The target was an acyl carrier protein from Burkholderiaceae: MAAPSFVYTISCVAKTLGEPEDWLDELASMNLEPEDGCLGIIDDLDVRAEQLVSITAFTDSGIEALKELVAEVKRQSGGTGSAG

The starting binder was a nanobody: QVQLQESGGGLVQAGGSLRLSCTTSGFTSSLKLKSWFRQAPGEEREFVGAIIKYSEDAYYADSVKGRFTISRDNAKNTFYLQMNSLKTEDTAVYYCAAASGSRISLGSDEEGDYWGQGTQVTVSS

In silico complex, binder last:
Amino acid sequence: MAAPSFVYTISCVAKTLGEPEDWLDELASMNLEPEDGCLGIIDDLDVRAEQLVSITAFTDSGIEALKELVAEVKRQSGGTGSAG
Amino acid sequence: QVQLQESGGGLVQAGGSLRLSCTTSGFTSSLKLKSWFRQAPGEEREFVGAIIKYSEDAYYADSVKGRFTISRDNAKNTFYLQMNSLKTEDTAVYYCAAASGSRISLGSDEEGDYWGQGTQVTVSS
């Protein structure tokens, strides 16, 4: 596996998936780790630490993992399971 | 409901060391930022340092770099502030804080969604 060439901000991913950004962020935060492809971006070159901003971002594999989480959540919530 | 509680504050001589603990409870798995702030009497609250979920490194205010270290023990839901080479100007109430969200400013107290009640650190000469 080659290292990722690009990462995508969560706003880009949310737009692509058609899901609320805050909800996707919560799912990713609870279930994904950096080795799964869920990362933070800091793009400051010369600022003090208190001025740093981190934005959630994903590799291609992180997006695939996130899609699986979304599908699982929707499968659980879409079930009307009155029959046991 | 995330709850934070500091411990380990007290009186220490200049040049000494002290370790603060912040225990988190409640639904903590979504927290990304864990940070320390301090406030001396008559001063505004000041960022001390932070760790963020995605980084192996901690980030520190210039005034404490090289003297303070943040670490965590996720199994105990606790993070720490190890303070070495303490100076009288480090005297303050120390607060731990935590935050979640897709866009996080490490030093903004608006991004600190959850706060501890504070613990006093007094450094005497």

The site combined a target helix carrying Glu21, Asp25 and Glu26 with strands around Gly40 and Ser54. The binder's CDR1 loop met the helix, CDR2 lay by target Pro34 and Leu39, and CDR3 paired backbone to backbone with the target between Glu50 and Thr56. Numbering is sequential along each chain, with no antibody scheme.

All structures and binding outcomes here were computed predictions, with nothing measured in an assay.

## Round 1: Four serines

The binder bearing Ser29 to Tyr, Ser30 to Arg, Ser102 to Thr and Ser105 to Arg was predicted to outperform the start, and was kept. Tyr29 hydrogen-bonded to target Glu26, Arg30 formed a salt bridge with it, and Arg105 lay against target Gln51 and Val53, where the serines had only grazed the surface. Thr102 retained the hydrogen bond to target Glu21 and added packing against Thr56. Longer reach and complementary charge probably helped, though no mutation was tested alone.

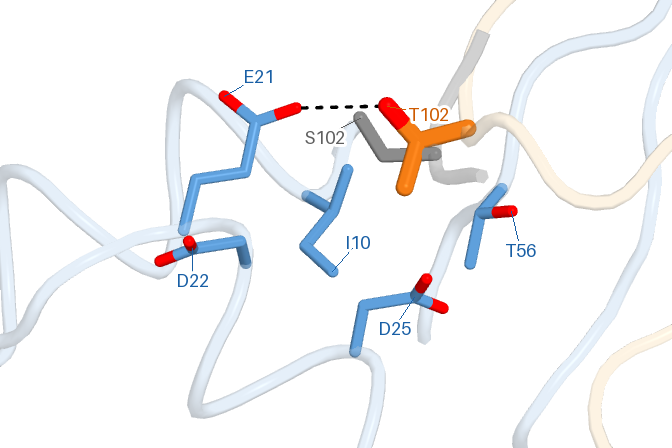
Ser102 to Thr, with the old side chain gray, the new one orange, and target residues including Glu21 and Thr56 blue. Here and below, any dashes link polar atoms that lie close in one sampled model; a bond that most other predictions lack is treated as absent in the text.

## Round 2: Glutamine and tyrosine in CDR3

Versus the best design so far, Thr102 to Gln with Arg105 to Tyr was predicted to bind far worse. The binder could not be placed reliably. Glutamine may be too long for threonine's niche among target Ile10, Asp25 and Thr56.

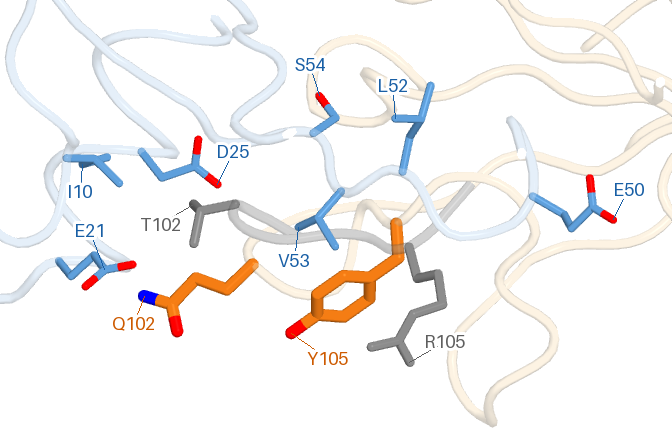
Thr102 to Gln and Arg105 to Tyr, overlaid on the earlier pose near target Glu21 and Val53.

## Round 3: Similar sizes

Modelled binding under Thr102 to Val and Ile104 to Leu was greatly impaired, leaving no trustworthy structure. Valine mimics threonine's shape but lacks the hydroxyl that bonded to target Glu21, a possible cost that cannot be separated from the leucine's effect.

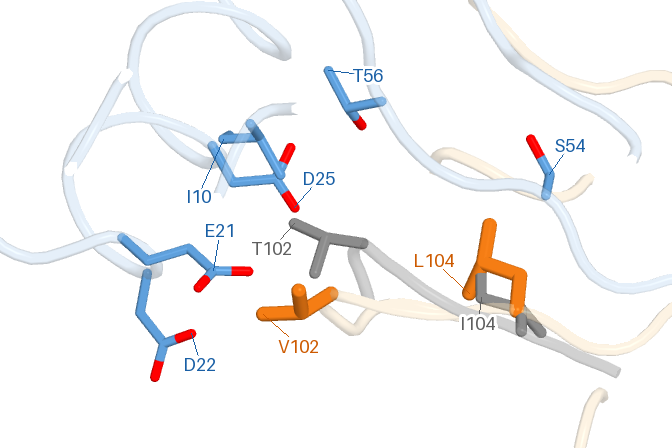
Thr102 to Val and Ile104 to Leu beside target Glu21, Ser54 and Thr56.

## Round 4: Positions 54 and 106

The model suggested that Tyr54 to Arg with Leu106 to Ile left affinity far lower. The complex was uncertain, but arginine may have poorly replaced the ring resting on target Pro34, Cys38 and Leu39, a largely nonpolar patch.

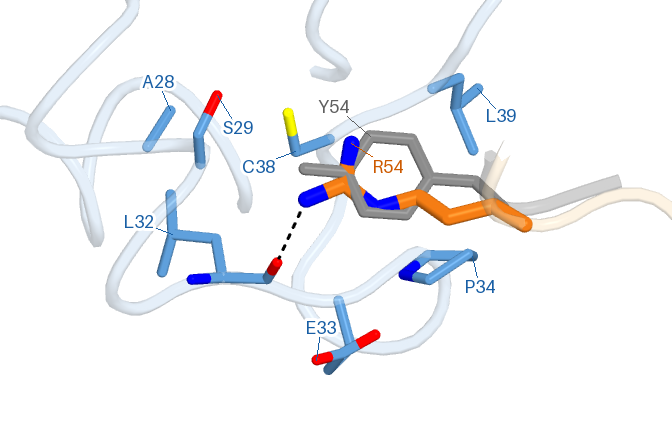
Tyr54 to Arg near target Pro34, Cys38 and Leu39.

## Round 5: Less positive charge

Predicted binding fell sharply with Lys32 to His, Arg103 to Ile, Ile104 to Thr and Arg105 to Ile. No clear arrangement emerged. Removing positive charges, including the lysine paired with target Asp25, plausibly suited this acidic site badly.

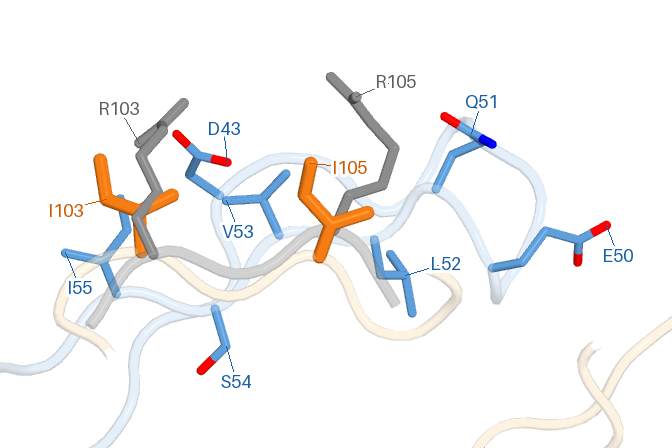
Arg103 and Arg105, each mutated to Ile, near target Asp43, Gln51 and Val53.

## Round 6: Smaller polar side chains

In this model, Tyr54 to Asn with Ile104 to Thr made a better binder, and both were carried forward. Asn54 stayed against target Pro34 and Leu39 and added a hydrogen bond to Gly40's backbone, which may explain the gain. Thr104 kept the backbone bond to target Ser54, while binder Leu106 gained packing against target Val53 and Ser54.

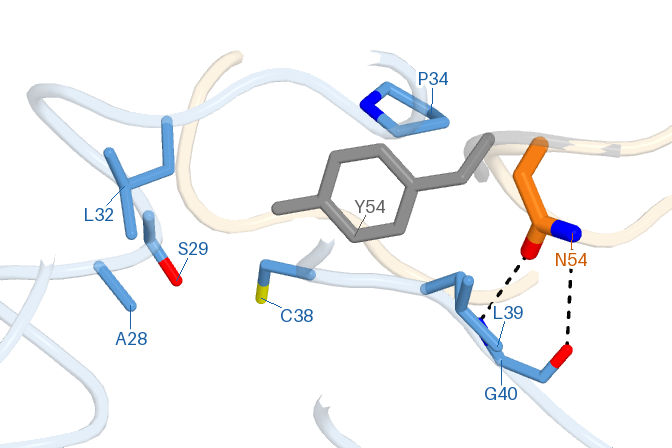
Tyr54 to Asn beside target Pro34, Leu39 and Gly40.

## Round 7: Across CDR2 and CDR3

The binder bearing Asn54 to Phe, Arg103 to Lys, Leu106 to Arg and Gly107 to Asn fell far behind the best design so far in the prediction. Its placement was unresolved. Phenylalanine cannot supply asparagine's hydrogen bond, and arginine may fit poorly where Leu106 met target Leu52.

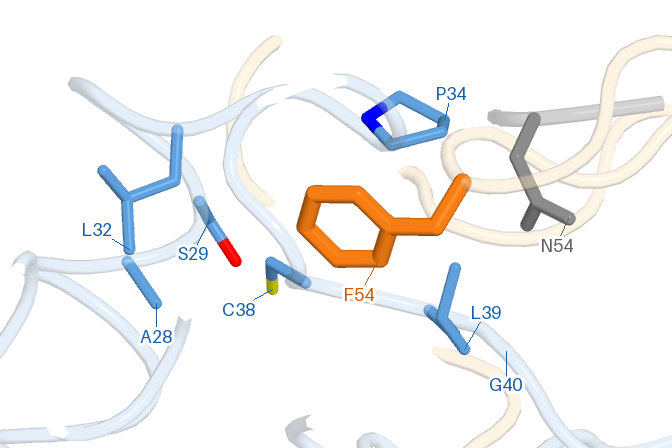
Asn54 to Phe near target Leu39 and Gly40.

## Round 8: Three rings and a serine

Lys32 to His, Asn54 to Ser, Arg103 to Tyr and Leu106 to Phe together were expected to bind far worse. There was no dependable structure to inspect, but binder Lys32 and Arg103 had formed salt bridges with target Asp25 and Asp43, and losing them probably hurt.

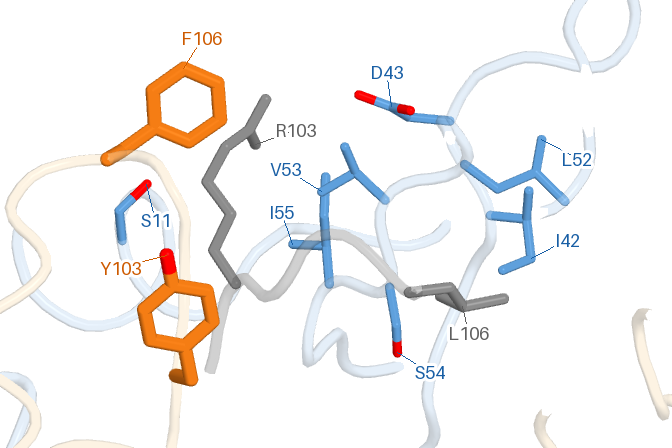
Leu106 to Phe and Arg103 to Tyr, overlaid on the earlier pose near target Asp43 and Leu52.

## Round 9: The periphery

Computed binding under Ser55 to Asn, Ser108 to Asp, Glu110 to Ala and Gly112 to Tyr improved, making this the best design so far. Asp108 just brushed target Glu50, and the others made no lasting contact. Binder Lys53 gained packing against target Pro34, but the contacts do not really explain the improvement.

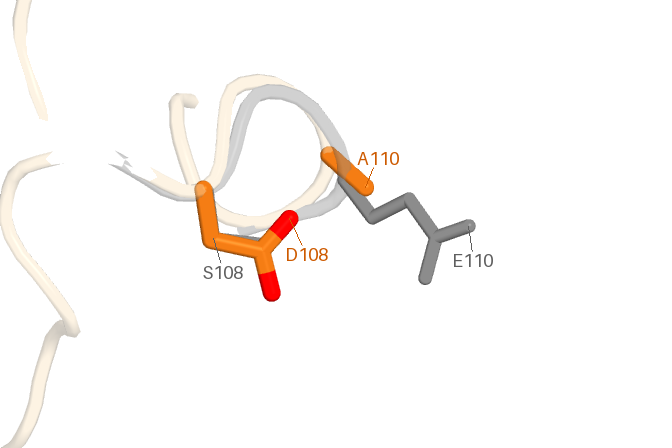
Ser108 to Asp and Glu110 to Ala, with no target residue close enough to draw.

## Round 10: Rearranged charges

The model put affinity far lower after Arg30 to Lys, Asn54 to Glu, Tyr59 to Asn and Leu106 to Arg, and settled on no arrangement. Binder Tyr59 and Leu106 had both covered target Leu52, so polar replacements may have spoiled a hydrophobic cluster.

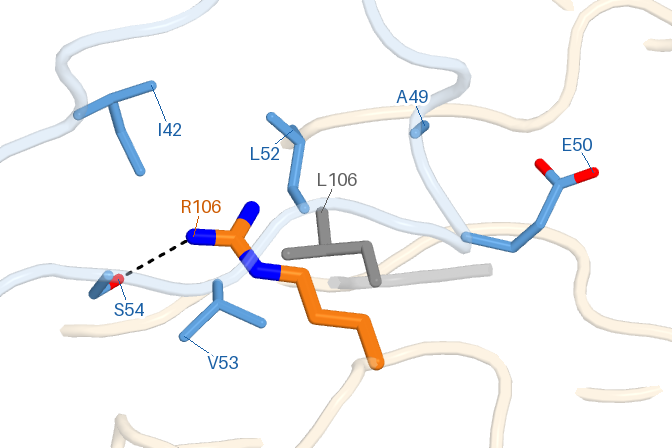
Leu106 to Arg near target Ile42 and Leu52.

## Round 11: Two aliphatic side chains

Predicted binding dropped steeply with Tyr59 to Val and Arg103 to Leu. Val59 still touched target Leu52 but no longer reached Ile42. Leu103 made a backbone bond to target Ser54 but lost arginine's salt bridge to Asp43 and its packing against Val53 and Ile55. Binder Tyr29 also let go of target Glu26. Both replacements were perhaps too short.

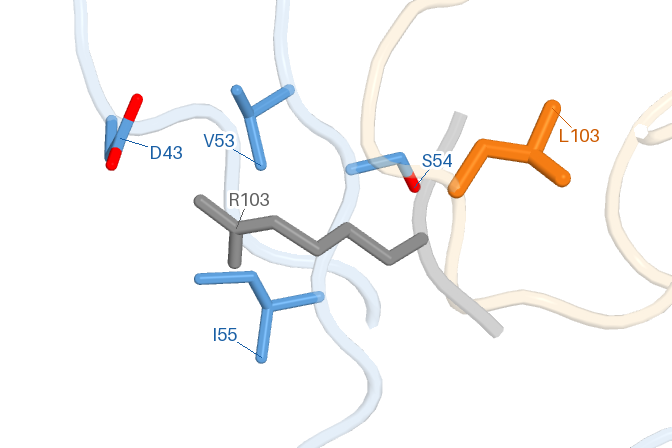
Arg103 to Leu beside target Asp43, Val53 and Ile55.

## Round 12: Positions 105 and 107

Arg105 to Asn with Gly107 to Ala appeared to make a far worse binder in the model, with no reliable placement. Arg105 had hydrogen-bonded to target Gln51's backbone. Gly107, backbone-bonded to target Glu50, may need a conformation that other residues adopt less easily.

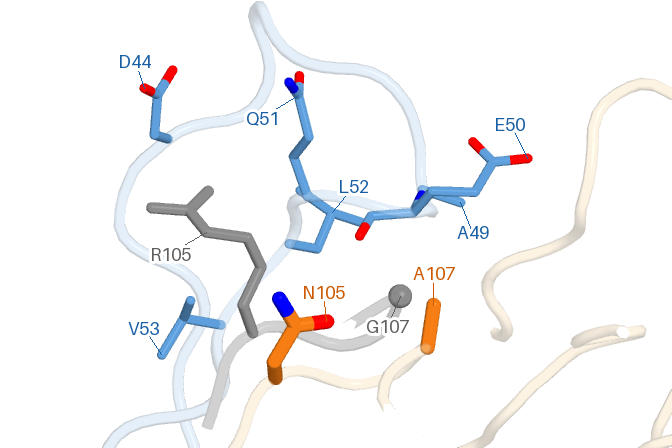
Arg105 to Asn and Gly107 to Ala near target Glu50 and Gln51.

## Round 13: A proline in CDR3

The binder bearing Ile52 to Leu, Asn54 to Tyr, Thr102 to Pro and Thr104 to Ile was predicted to underperform the best design so far. Pro102 kept the backbone bond to target Thr56 but lost the hydrogen bond to Glu21, and Tyr54 lacked the one to target Gly40. These losses may have outweighed binder Leu52's new contacts with target Ile42 and Ser54.

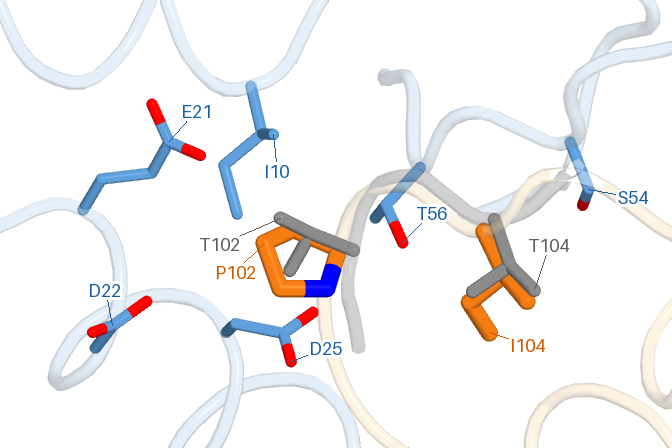
Thr102 to Pro and Thr104 to Ile beside target Glu21, Ser54 and Thr56.

## Round 14: Across CDR1 and CDR3

Leu33 to Tyr, Arg103 to Ile, Leu106 to Met and Asp108 to His together were computed to bind far worse. The binder shifted. Tyr33 bonded to target Ser54's backbone and Met106 stayed on target Leu52, but Ile103 lost the salt bridge to target Asp43 and Tyr29 left target Glu26. The new contacts apparently could not compensate.

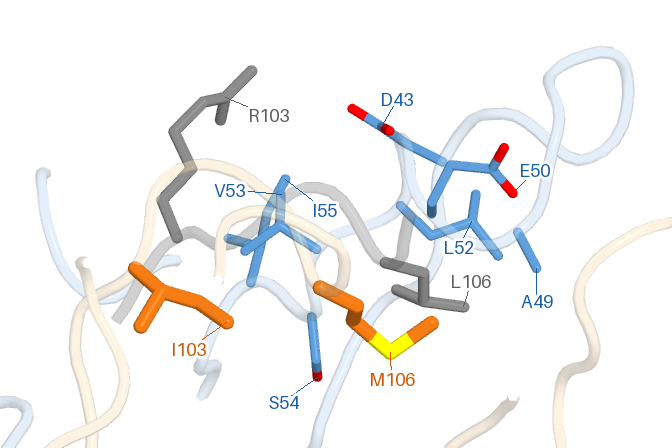
Leu106 to Met and Arg103 to Ile near target Asp43 and Leu52.

## Round 15: All three loops

Modelled binding under Tyr29 to Leu, Asn54 to Arg, Arg105 to Ser and Leu106 to Ile was severely impaired. The geometry was uncertain, but the replaced side chains had hydrogen-bonded to target Glu26, Gly40 and Gln51, so losses may have accumulated.

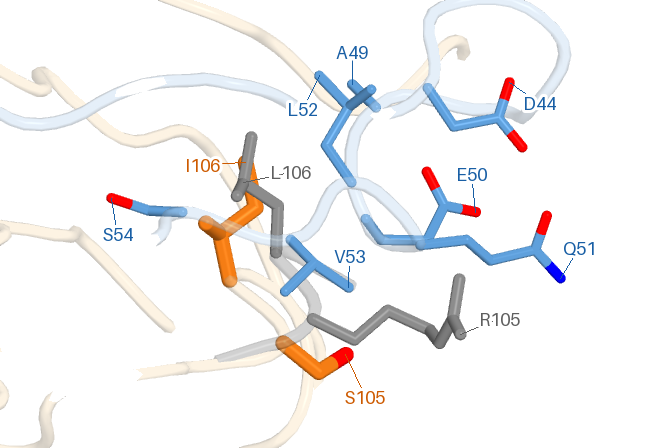
Leu106 to Ile and Arg105 to Ser near target Gln51, Leu52 and Val53.

## Round 16: Shorter side chains

The model suggested much lower affinity for Tyr29 to Gly, Arg30 to Ser, Asn55 to Ser and Arg103 to Ile, and gave no convincing complex. Removing the arginines paired with target Glu26 and Asp43 was a likely contributor.

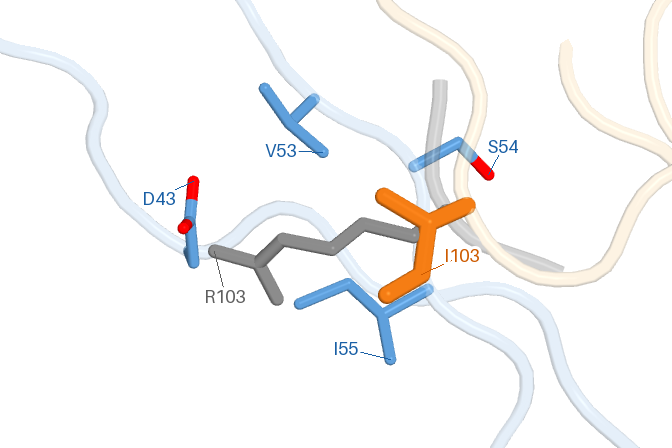
Arg103 to Ile beside target Asp43, Val53 and Ile55.

## Round 17: Valine and lysine

Predicted binding decreased greatly with Asn54 to Val and Gly107 to Lys, leaving the binder's position in doubt. Valine's side chain cannot hydrogen-bond to target Gly40, and lysine may have disturbed the backbone pairing at target Glu50 despite its complementary charge.

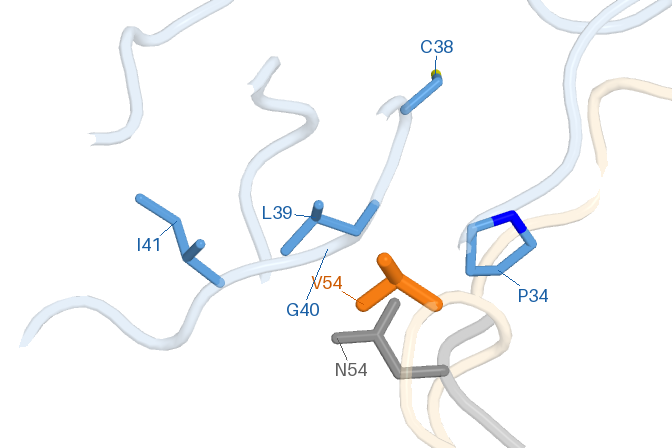
Asn54 to Val, overlaid on the earlier pose near target Leu39 and Gly40.

## Round 18: Serines and isoleucines

In this model, Tyr29 to Ser, Thr102 to Ser, Thr104 to Ile and Leu106 to Ile left the binder worse at binding. The mutated CDR3 residues kept their backbone bonds, and Ile106 still rested on target Leu52. However, binder Ser29 lost hold of target Glu26, and Ser102 lost threonine's packing and its bond to target Glu21, which probably explains the decline.

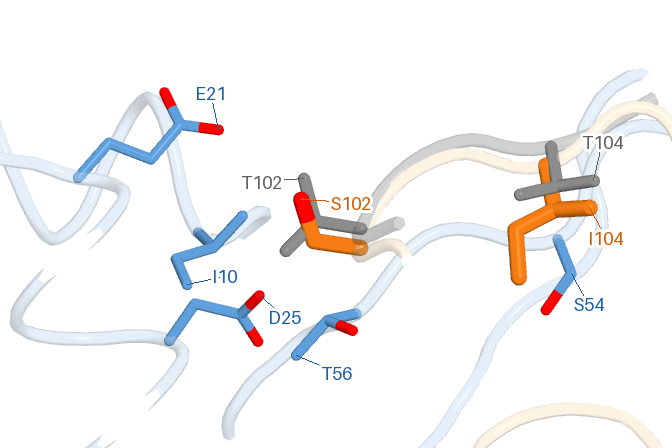
Thr102 to Ser and Thr104 to Ile near target Ile10, Glu21 and Ser54.

## What this target wants

The best design overall combined rounds 1, 6 and 9 and was predicted to bind far better than the start: QVQLQESGGGLVQAGGSLRLSCTTSGFTYRLKLKSWFRQAPGEEREFVGAIIKNNEDAYYADSVKGRFTISRDNAKNTFYLQMNSLKTEDTAVYYCAAASGTRTRLGDDAEYDYWGQGTQVTVSS

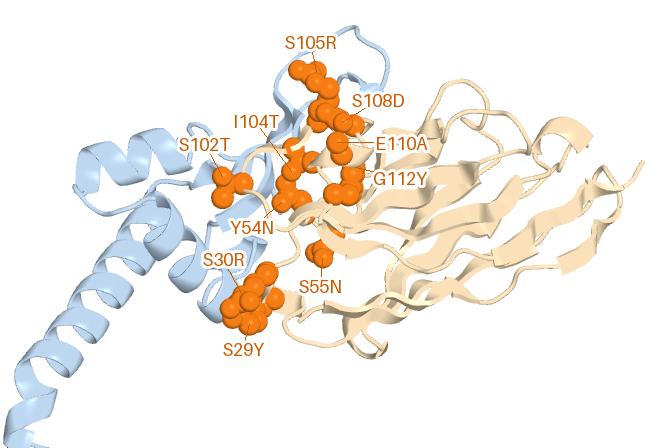
The final complex, with the target pale blue, the binder pale orange and side chains that differ from the start as orange spheres.

The predictions favor a CDR3 whose backbone pairs with target Thr56, Ser54, Leu52 and Glu50 through binder positions 102, 104, 106 and 107. The preferred residues were a compact, hydrogen-bonding threonine at 102, threonine at 104, hydrophobic leucine at 106 and glycine at 107.

Around that pairing, they favor long, positive side chains facing the target's acids: Arg30 for Glu26, Lys32 for Asp25 and Arg103 for Asp43. Binder Arg105 adds reach to target Gln51, and Asn54 offers a small amide to target Gly40's backbone. Aromatic Tyr29 covers the target helix, while Tyr59 covers target Ile42 and Leu52.

They argue against removing those positive charges, shrinking the tyrosines, putting charge at 54 or 106, or giving 107 a side chain. Every round changed several residues, so these preferences are firmer for the combination than for any one position.